Client: What are we starting from, and how does it sit?

Consultant: The target is an HTH arsR-type domain-containing protein from unclassified Elusimicrobiota, possibly just one domain of it: MQYERIFKALSDKTRLRILYVLLKAGKALCICEIMDALQLAHYNISRHMKDLKVTGLVNEKRVGKFIFYALDDSGNRFIKDIIKAVDSIPGNDFRDDMGRLKKRLSLREDNKCVIGILKNGISK

The starting design is a 68-residue minibinder: NESLEEEFARLFNQLFAYIQIEAEASIFERTFRRLKEVGEELGDEDARELMEEIFELAKDVLGVEDLQ

The predicted pose of the binder on its target:
Amino acid sequence: MQYERIFKALSDKTRLRILYVLLKAGKALCICEIMDALQLAHYNISRHMKDLKVTGLVNEKRVGKFIFYALDDSGNRFIKDIIKAVDSIPGNDFRDDMGRLKKRLSLREDNKCVIGILKNGISK
Amino acid sequence: NESLEEEFARLFNQLFAYIQIEAEASIFERTFRRLKEVGEELGDEDARELMEEIFELAKDVLGVEDLQ
Repeated sequence: MQYERIFKALSDKTRLRILYVLLKAGKALCICEIMDALQLAHYNISRHMKDLKVTGLVNEKRVGKFIFYALDDSGNRFIKDIIKAVDSIPGNDFRDDMGRLKKRLSLREDNKCVIGILKNGISK
Repeated sequence: NESLEEEFARLFNQLFAYIQIEAEASIFERTFRRLKEVGEELGDEDARELMEEIFELAKDVLGVEDLQ
């Protein structure tokens, strides 16, 4: 059961982009940071994140008004091998996502997400 | 013209913005009422779950009360 869910989750470009940025960041990201990196609205990210959470590939944690996501590689060998496969993808297709992520992460204070939605109500 | 799913997405994004700026609970509640109508018309389980999740976040952040 869960194995086909994992492959199904990986067969979507947006979910793959989410996994890639979480993996390369090497830390939990708040949803606004993922929104900025991928240039997608909250609804789009939330919908795909539901699919990723049921696979066990990501964990969610709420801290006040911030929602954080991280890869969960504590699972069995299969999960670890899937994460290694994602890690092996050449970065060319995700270069813009990673560039925007780096810029957004530079806004953190004390390594914490301090910016949700910008004052105009939309992340850049 | 906006489809039901497009309206749901727009309202959902608006509600998230209200939470982030810590808007007045009444403003959130009015928009959530419309989201709930649209979500019930859509009738899918994903819409229902998303409505529950954003409302629970608003309870923690804005102090909104359960809607009847």

Every structure here is computed, and every effect comes from a model's assessment of the interface, not from measurement. The binder's first helix lies against the target's His42 and Tyr43, while its third reaches the target's Lys50, Lys65 and Ile67.

Client: Which direction does affinity move with Asn13→Asp + Ile19→Val?

Consultant: Upward, in the prediction, so this becomes the baseline, the design to beat. In the first helix, Asn13 hydrogen-bonds to the backbone of target His42 and Tyr43; Asp13 keeps the Tyr43 bond and rests against His42. Position 19 only grazes target Lys65 either way. An acid may suit this basic surface, but neither mutation is tested alone.

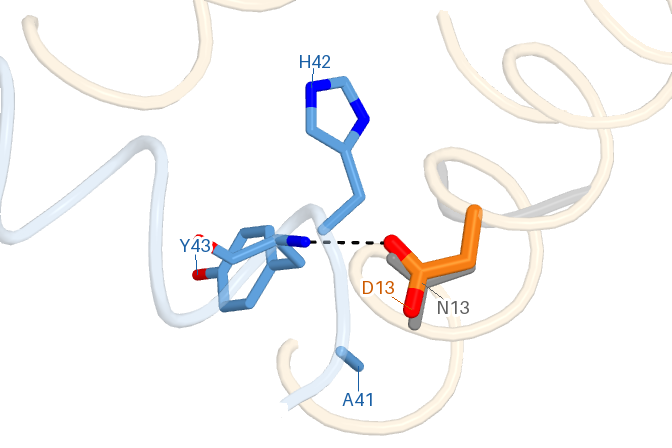
Asn13→Asp beside Ala41, His42 and Tyr43, with the old side chain gray, the new one orange and target residues blue. In every panel, a dashed line is a polar contact in that particular model; the discussion ignores those that don't recur across predictions.

Client: Leu57→His would impair recognition of the target. True?

Consultant: True, and severely, by the model's account. Leu57, in the third helix, lies against target Arg62 and Ile67, whereas the histidine design has no reliable placement. A polar ring probably suits this greasy contact poorly.

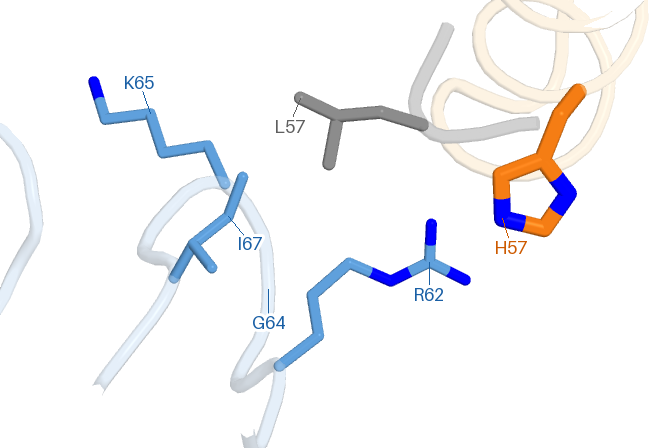
Leu57→His laid onto the earlier pose, near target Arg62, Gly64, Lys65 and Ile67.

Client: Say we engineer Glu22→Pro into the binder. Gain, loss, or no real change?

Consultant: A predicted loss. Glu22, in the loop after the first helix, forms a salt bridge with target Lys65, which proline only brushes. Losing the charge pair may be the cost, though proline also restricts the backbone.

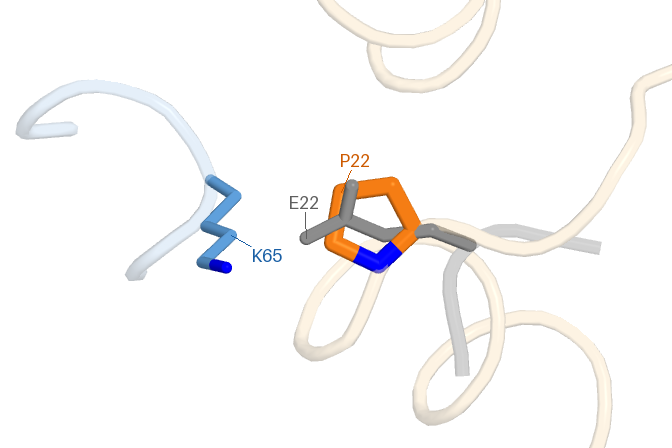
Glu22→Pro next to target Lys65.

Client: Would you keep Glu5→Arg + Leu50→Val or drop it?

Consultant: Drop it; modelled binding suffers badly, and no convincing pose emerges. In the baseline, Glu5 hydrogen-bonds to target Tyr43 and pairs with Arg47, while Leu50, in the third helix, touches Tyr43 and Lys50. Arginine could repel Arg47 and valine could be too short; this design cannot separate the two.

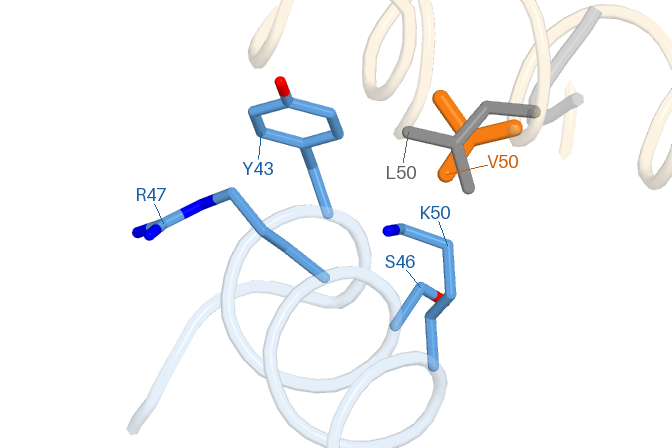
Leu50→Val among target Tyr43, Ser46, Arg47 and Lys50.

Client: Which way does affinity go with Phe12→Ala?

Consultant: Downward, as computed. Phe12 extends from the first helix over target His42, Tyr43 and Ser46. Alanine makes no lasting contact, and neighboring Asp13 loses its bond to the Tyr43 backbone. That patch seems to need a substantial side chain.

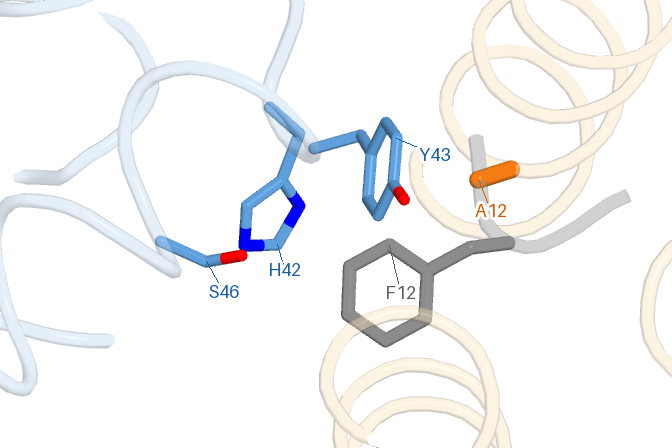
Phe12→Ala facing target His42, Tyr43 and Ser46.

Client: Phe12→Trp + Leu57→Phe would impair recognition. True?

Consultant: True, the prediction is weaker. Trp12 touches the same three target residues as phenylalanine, and Phe57 adds Lys65 to Arg62 and Ile67. Elsewhere, the binder's Glu5, Phe16 and Gln20 each lose a contact. Either larger ring may be nudging the binder out of place.

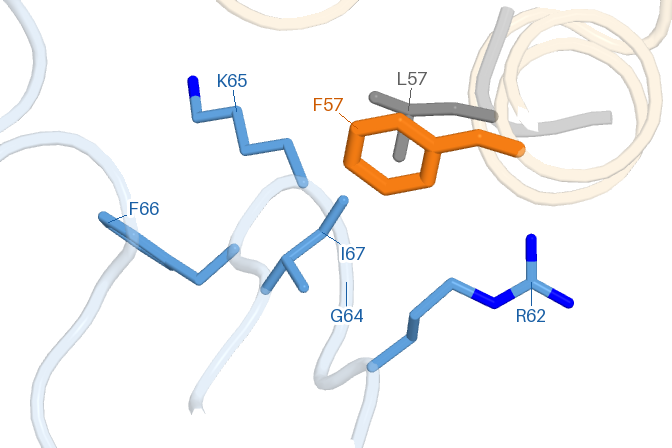
Leu57→Phe near target Arg62, Gly64, Lys65, Phe66 and Ile67.

Client: Suppose we introduce Ile21→Leu. Gain, loss, or neither?

Consultant: No real change is expected. Neither side chain, at the end of the first helix, has a stable contact with the target, which probably explains the tolerance.

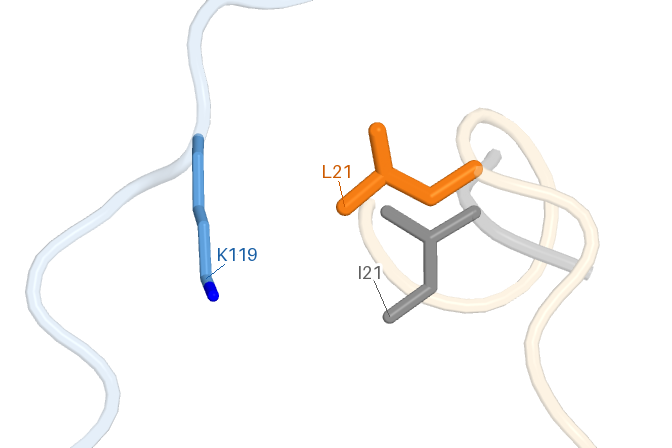
Ile21→Leu shown with target Lys119.

Client: Keep or drop Asp60→Thr?

Consultant: Drop it; predicted binding weakens. Asp60, in the third helix, makes a salt bridge with Arg62 on a target strand. Neutral threonine scarcely reaches that arginine, suggesting the charge pair is useful.

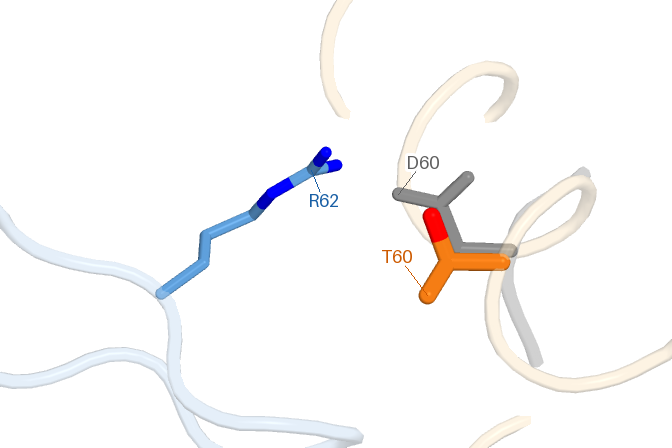
Asp60→Thr opposite target Arg62.

Client: Where does affinity move with Phe8→Leu + Phe28→Trp?

Consultant: Nowhere much, in the model. Phe8, in the first helix, leans on target Tyr43, which leucine only skims. Position 28, in the second helix, stays clear of the target with either ring. The binder's Phe12 loses contacts while its Asp44 gains a salt bridge to target Arg47, so the changes may offset each other.

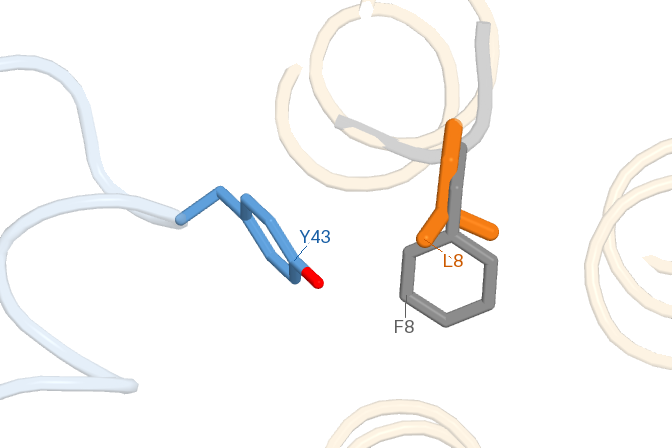
Phe8→Leu beside target Tyr43.

Client: Phe8→Leu + Val61→Glu would impair recognition. True?

Consultant: True, according to the prediction. Leu8 still meets target Tyr43. Late in the third helix, Glu61 keeps valine's contact with target Lys65, adds Gly64 and forms a salt bridge with Arg62. However, the binder's Glu5, Phe12 and Phe16 each lose a contact. Leu8 is tolerated in the previous design, so suspicion falls on Glu61, but its own contacts do not explain the decline.

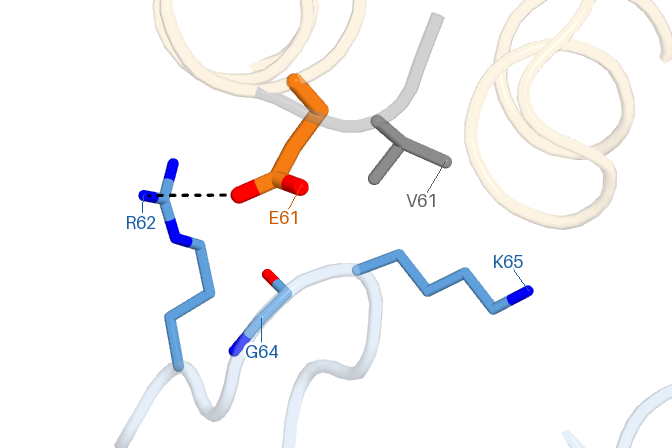
Val61→Glu near target Arg62, Gly64 and Lys65.

Client: Say we put in Glu5→Lys. Gain, loss, or no real change?

Consultant: A computed loss. Early in the first helix, glutamate's hydrogen bond to target Tyr43 and salt bridge to Arg47 both vanish, and lysine finds no steady partner. A positive charge near Arg47 is plausibly unwelcome, which also fits the Arg5 design.

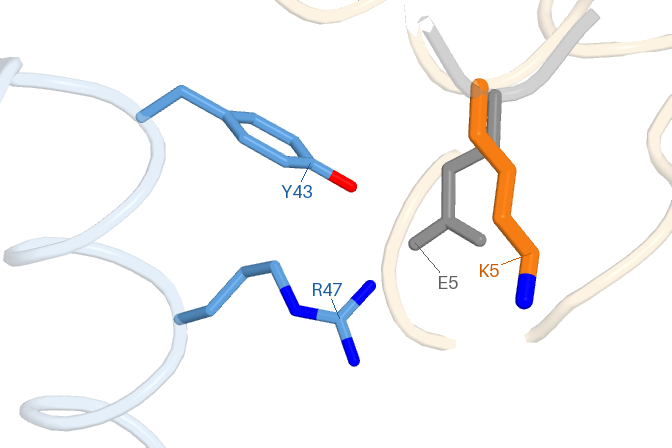
Glu5→Lys with target Tyr43 and Arg47.

Client: Would you keep Leu50→Ile + Leu57→Gln?

Consultant: Drop it; predicted binding falls sharply, leaving no trustworthy pose. Both third-helix leucines make contacts in the baseline, Leu50 with target Tyr43 and Lys50, and Leu57 with Arg62 and Ile67. Glutamine, like histidine, makes position 57 polar, but this pair alone cannot assign the blame.

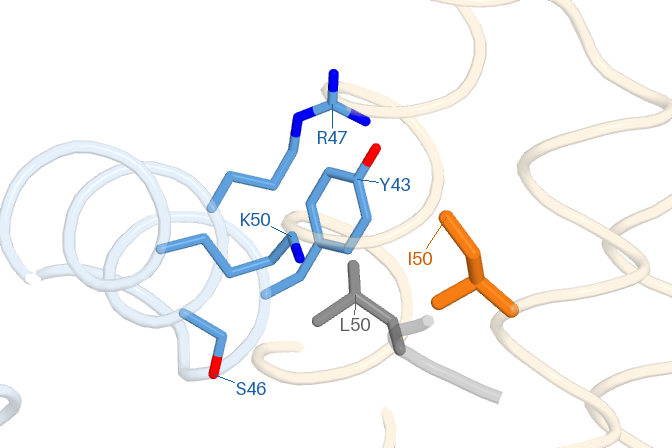
Leu50→Ile laid onto the earlier pose, with target Tyr43, Ser46, Arg47 and Lys50.

Client: Which direction with Ile21→Arg + Glu22→Phe?

Consultant: Downward, the model predicts. Arg21, like isoleucine, has no settled target contact. Phe22 trades the Lys65 salt bridge for the target's tail, at Gly116, Ile117, Leu118 and Lys124. The pose shifts, and the binder's Gln20 loses its hydrogen bond to Lys65. As with proline, giving up Glu22 looks costly, though Arg21 may contribute.

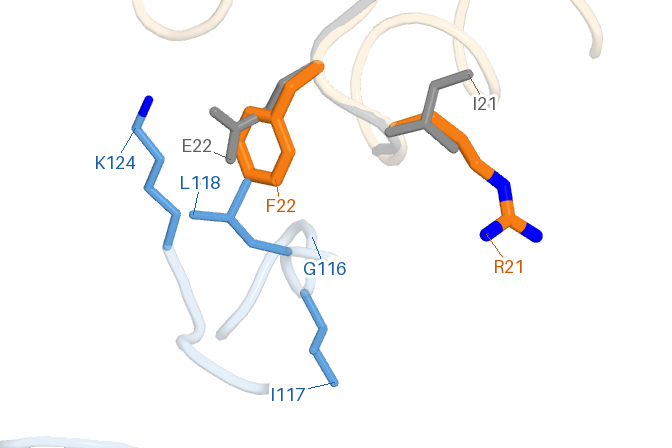
Ile21→Arg + Glu22→Phe, with the old binder laid onto the new pose, near target Gly116, Ile117, Leu118 and Lys124.

Client: Leu50→Ile alone would impair recognition. True?

Consultant: Not true; predicted recognition improves, making this the baseline. Isoleucine keeps leucine's contacts with target Tyr43 and Lys50 and adds Ser46 and Arg47. The binder's Asp44 also gains a salt bridge to Arg47, although Glu5 loses its bond to Tyr43. Isoleucine's shape apparently fits this stretch of target helix better, which points to Gln57 as the trouble in the earlier pair.

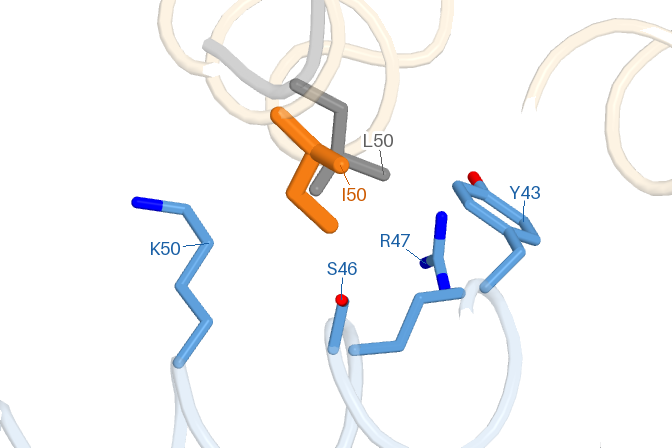
Leu50→Ile against target Tyr43, Ser46, Arg47 and Lys50.

Client: Say we engineer in Asp44→Ser. Gain, loss, or no real change?

Consultant: A large predicted loss. Asp44, in the loop before the third helix, pairs with target Arg47, and with serine the binder has no dependable pose. The missing charge is a likely cause, though aspartate may also help shape the loop.

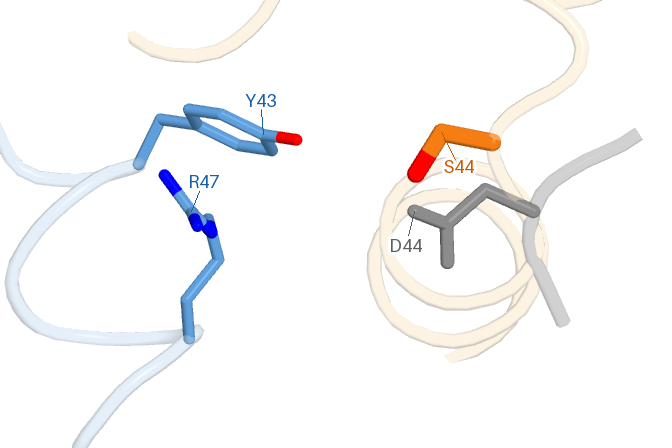
Asp44→Ser near target Tyr43 and Arg47.

Client: Keep or drop Phe8→Leu by itself?

Consultant: Either way; modelled binding hardly shifts, so the baseline stays. Leucine sits against target Tyr43 as phenylalanine does. The binder's Phe12 and Asp13 stop packing against target His42, while Asp44 gains a hydrogen bond to Tyr43. An aromatic ring seems optional at position 8.

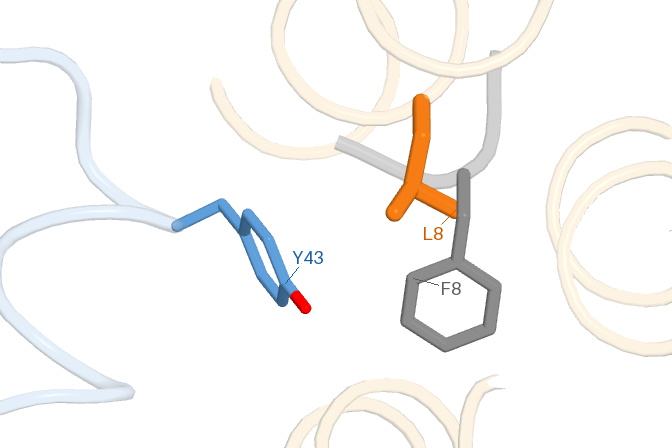
Phe8→Leu alongside target Tyr43.

Client: Which direction does affinity move with Phe8→Leu + Phe16→Leu?

Consultant: Upward, as predicted, and both mutations enter the baseline. Leu8 retains the contact with target Tyr43. Further along the first helix, Phe16 touches target Ile31, Cys32 and His42, whereas Leu16 touches only His42, and the binder's Phe12 gains a backbone hydrogen bond to His42. Since Leu8 alone changes little, Leu16 probably drives the gain, at least in its company. The smaller side chain may let the helix settle better.

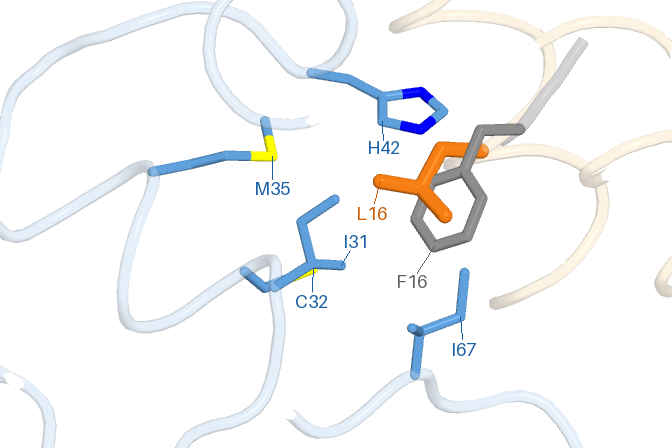
Phe16→Leu near target Ile31, Cys32, Met35, His42 and Ile67.

Client: Which design comes out best overall?

Consultant: That last one, carrying Phe8→Leu + Asn13→Asp + Phe16→Leu + Ile19→Val + Leu50→Ile. It is predicted to bind far better than the start, with a confidently modelled interface. Its sequence is: NESLEEELARLFDQLLAYVQIEAEASIFERTFRRLKEVGEELGDEDAREIMEEIFELAKDVLGVEDLQ

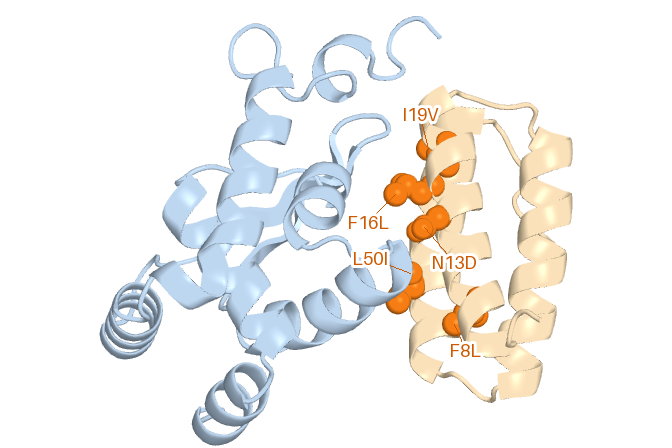
The final complex, with the target pale blue, the binder pale orange and the side chains that differ from the start as orange spheres.

Client: So what does this target want from a binder?

Consultant: The predictions favor well-fitted hydrophobic side chains over the target's His42, Tyr43 and Ser46. On the binder, that means phenylalanine at 12, isoleucine at 50, leucine at 16, and leucine or phenylalanine at 8. Leu57 covers the target's Ile67, with Val61 nearby against Lys65.

Around these, they favor acids facing a basic surface: binder Glu22 toward Lys65, Asp60 toward Arg62, and Asp44 toward Arg47 and Tyr43. Asp46 and Glu49 pair with target Lys50, and Asp13 bonds to the His42 backbone, though none of those three is tested alone.

They disfavor a positive charge at binder position 5, alanine at 12, polar residues at 57, and removing the acids at 22, 44 or 60. Extra contacts are no guarantee either: the designs with larger rings at 12 and 57, glutamate at 61 or phenylalanine at 22 all reach new target residues, yet are predicted to bind less well.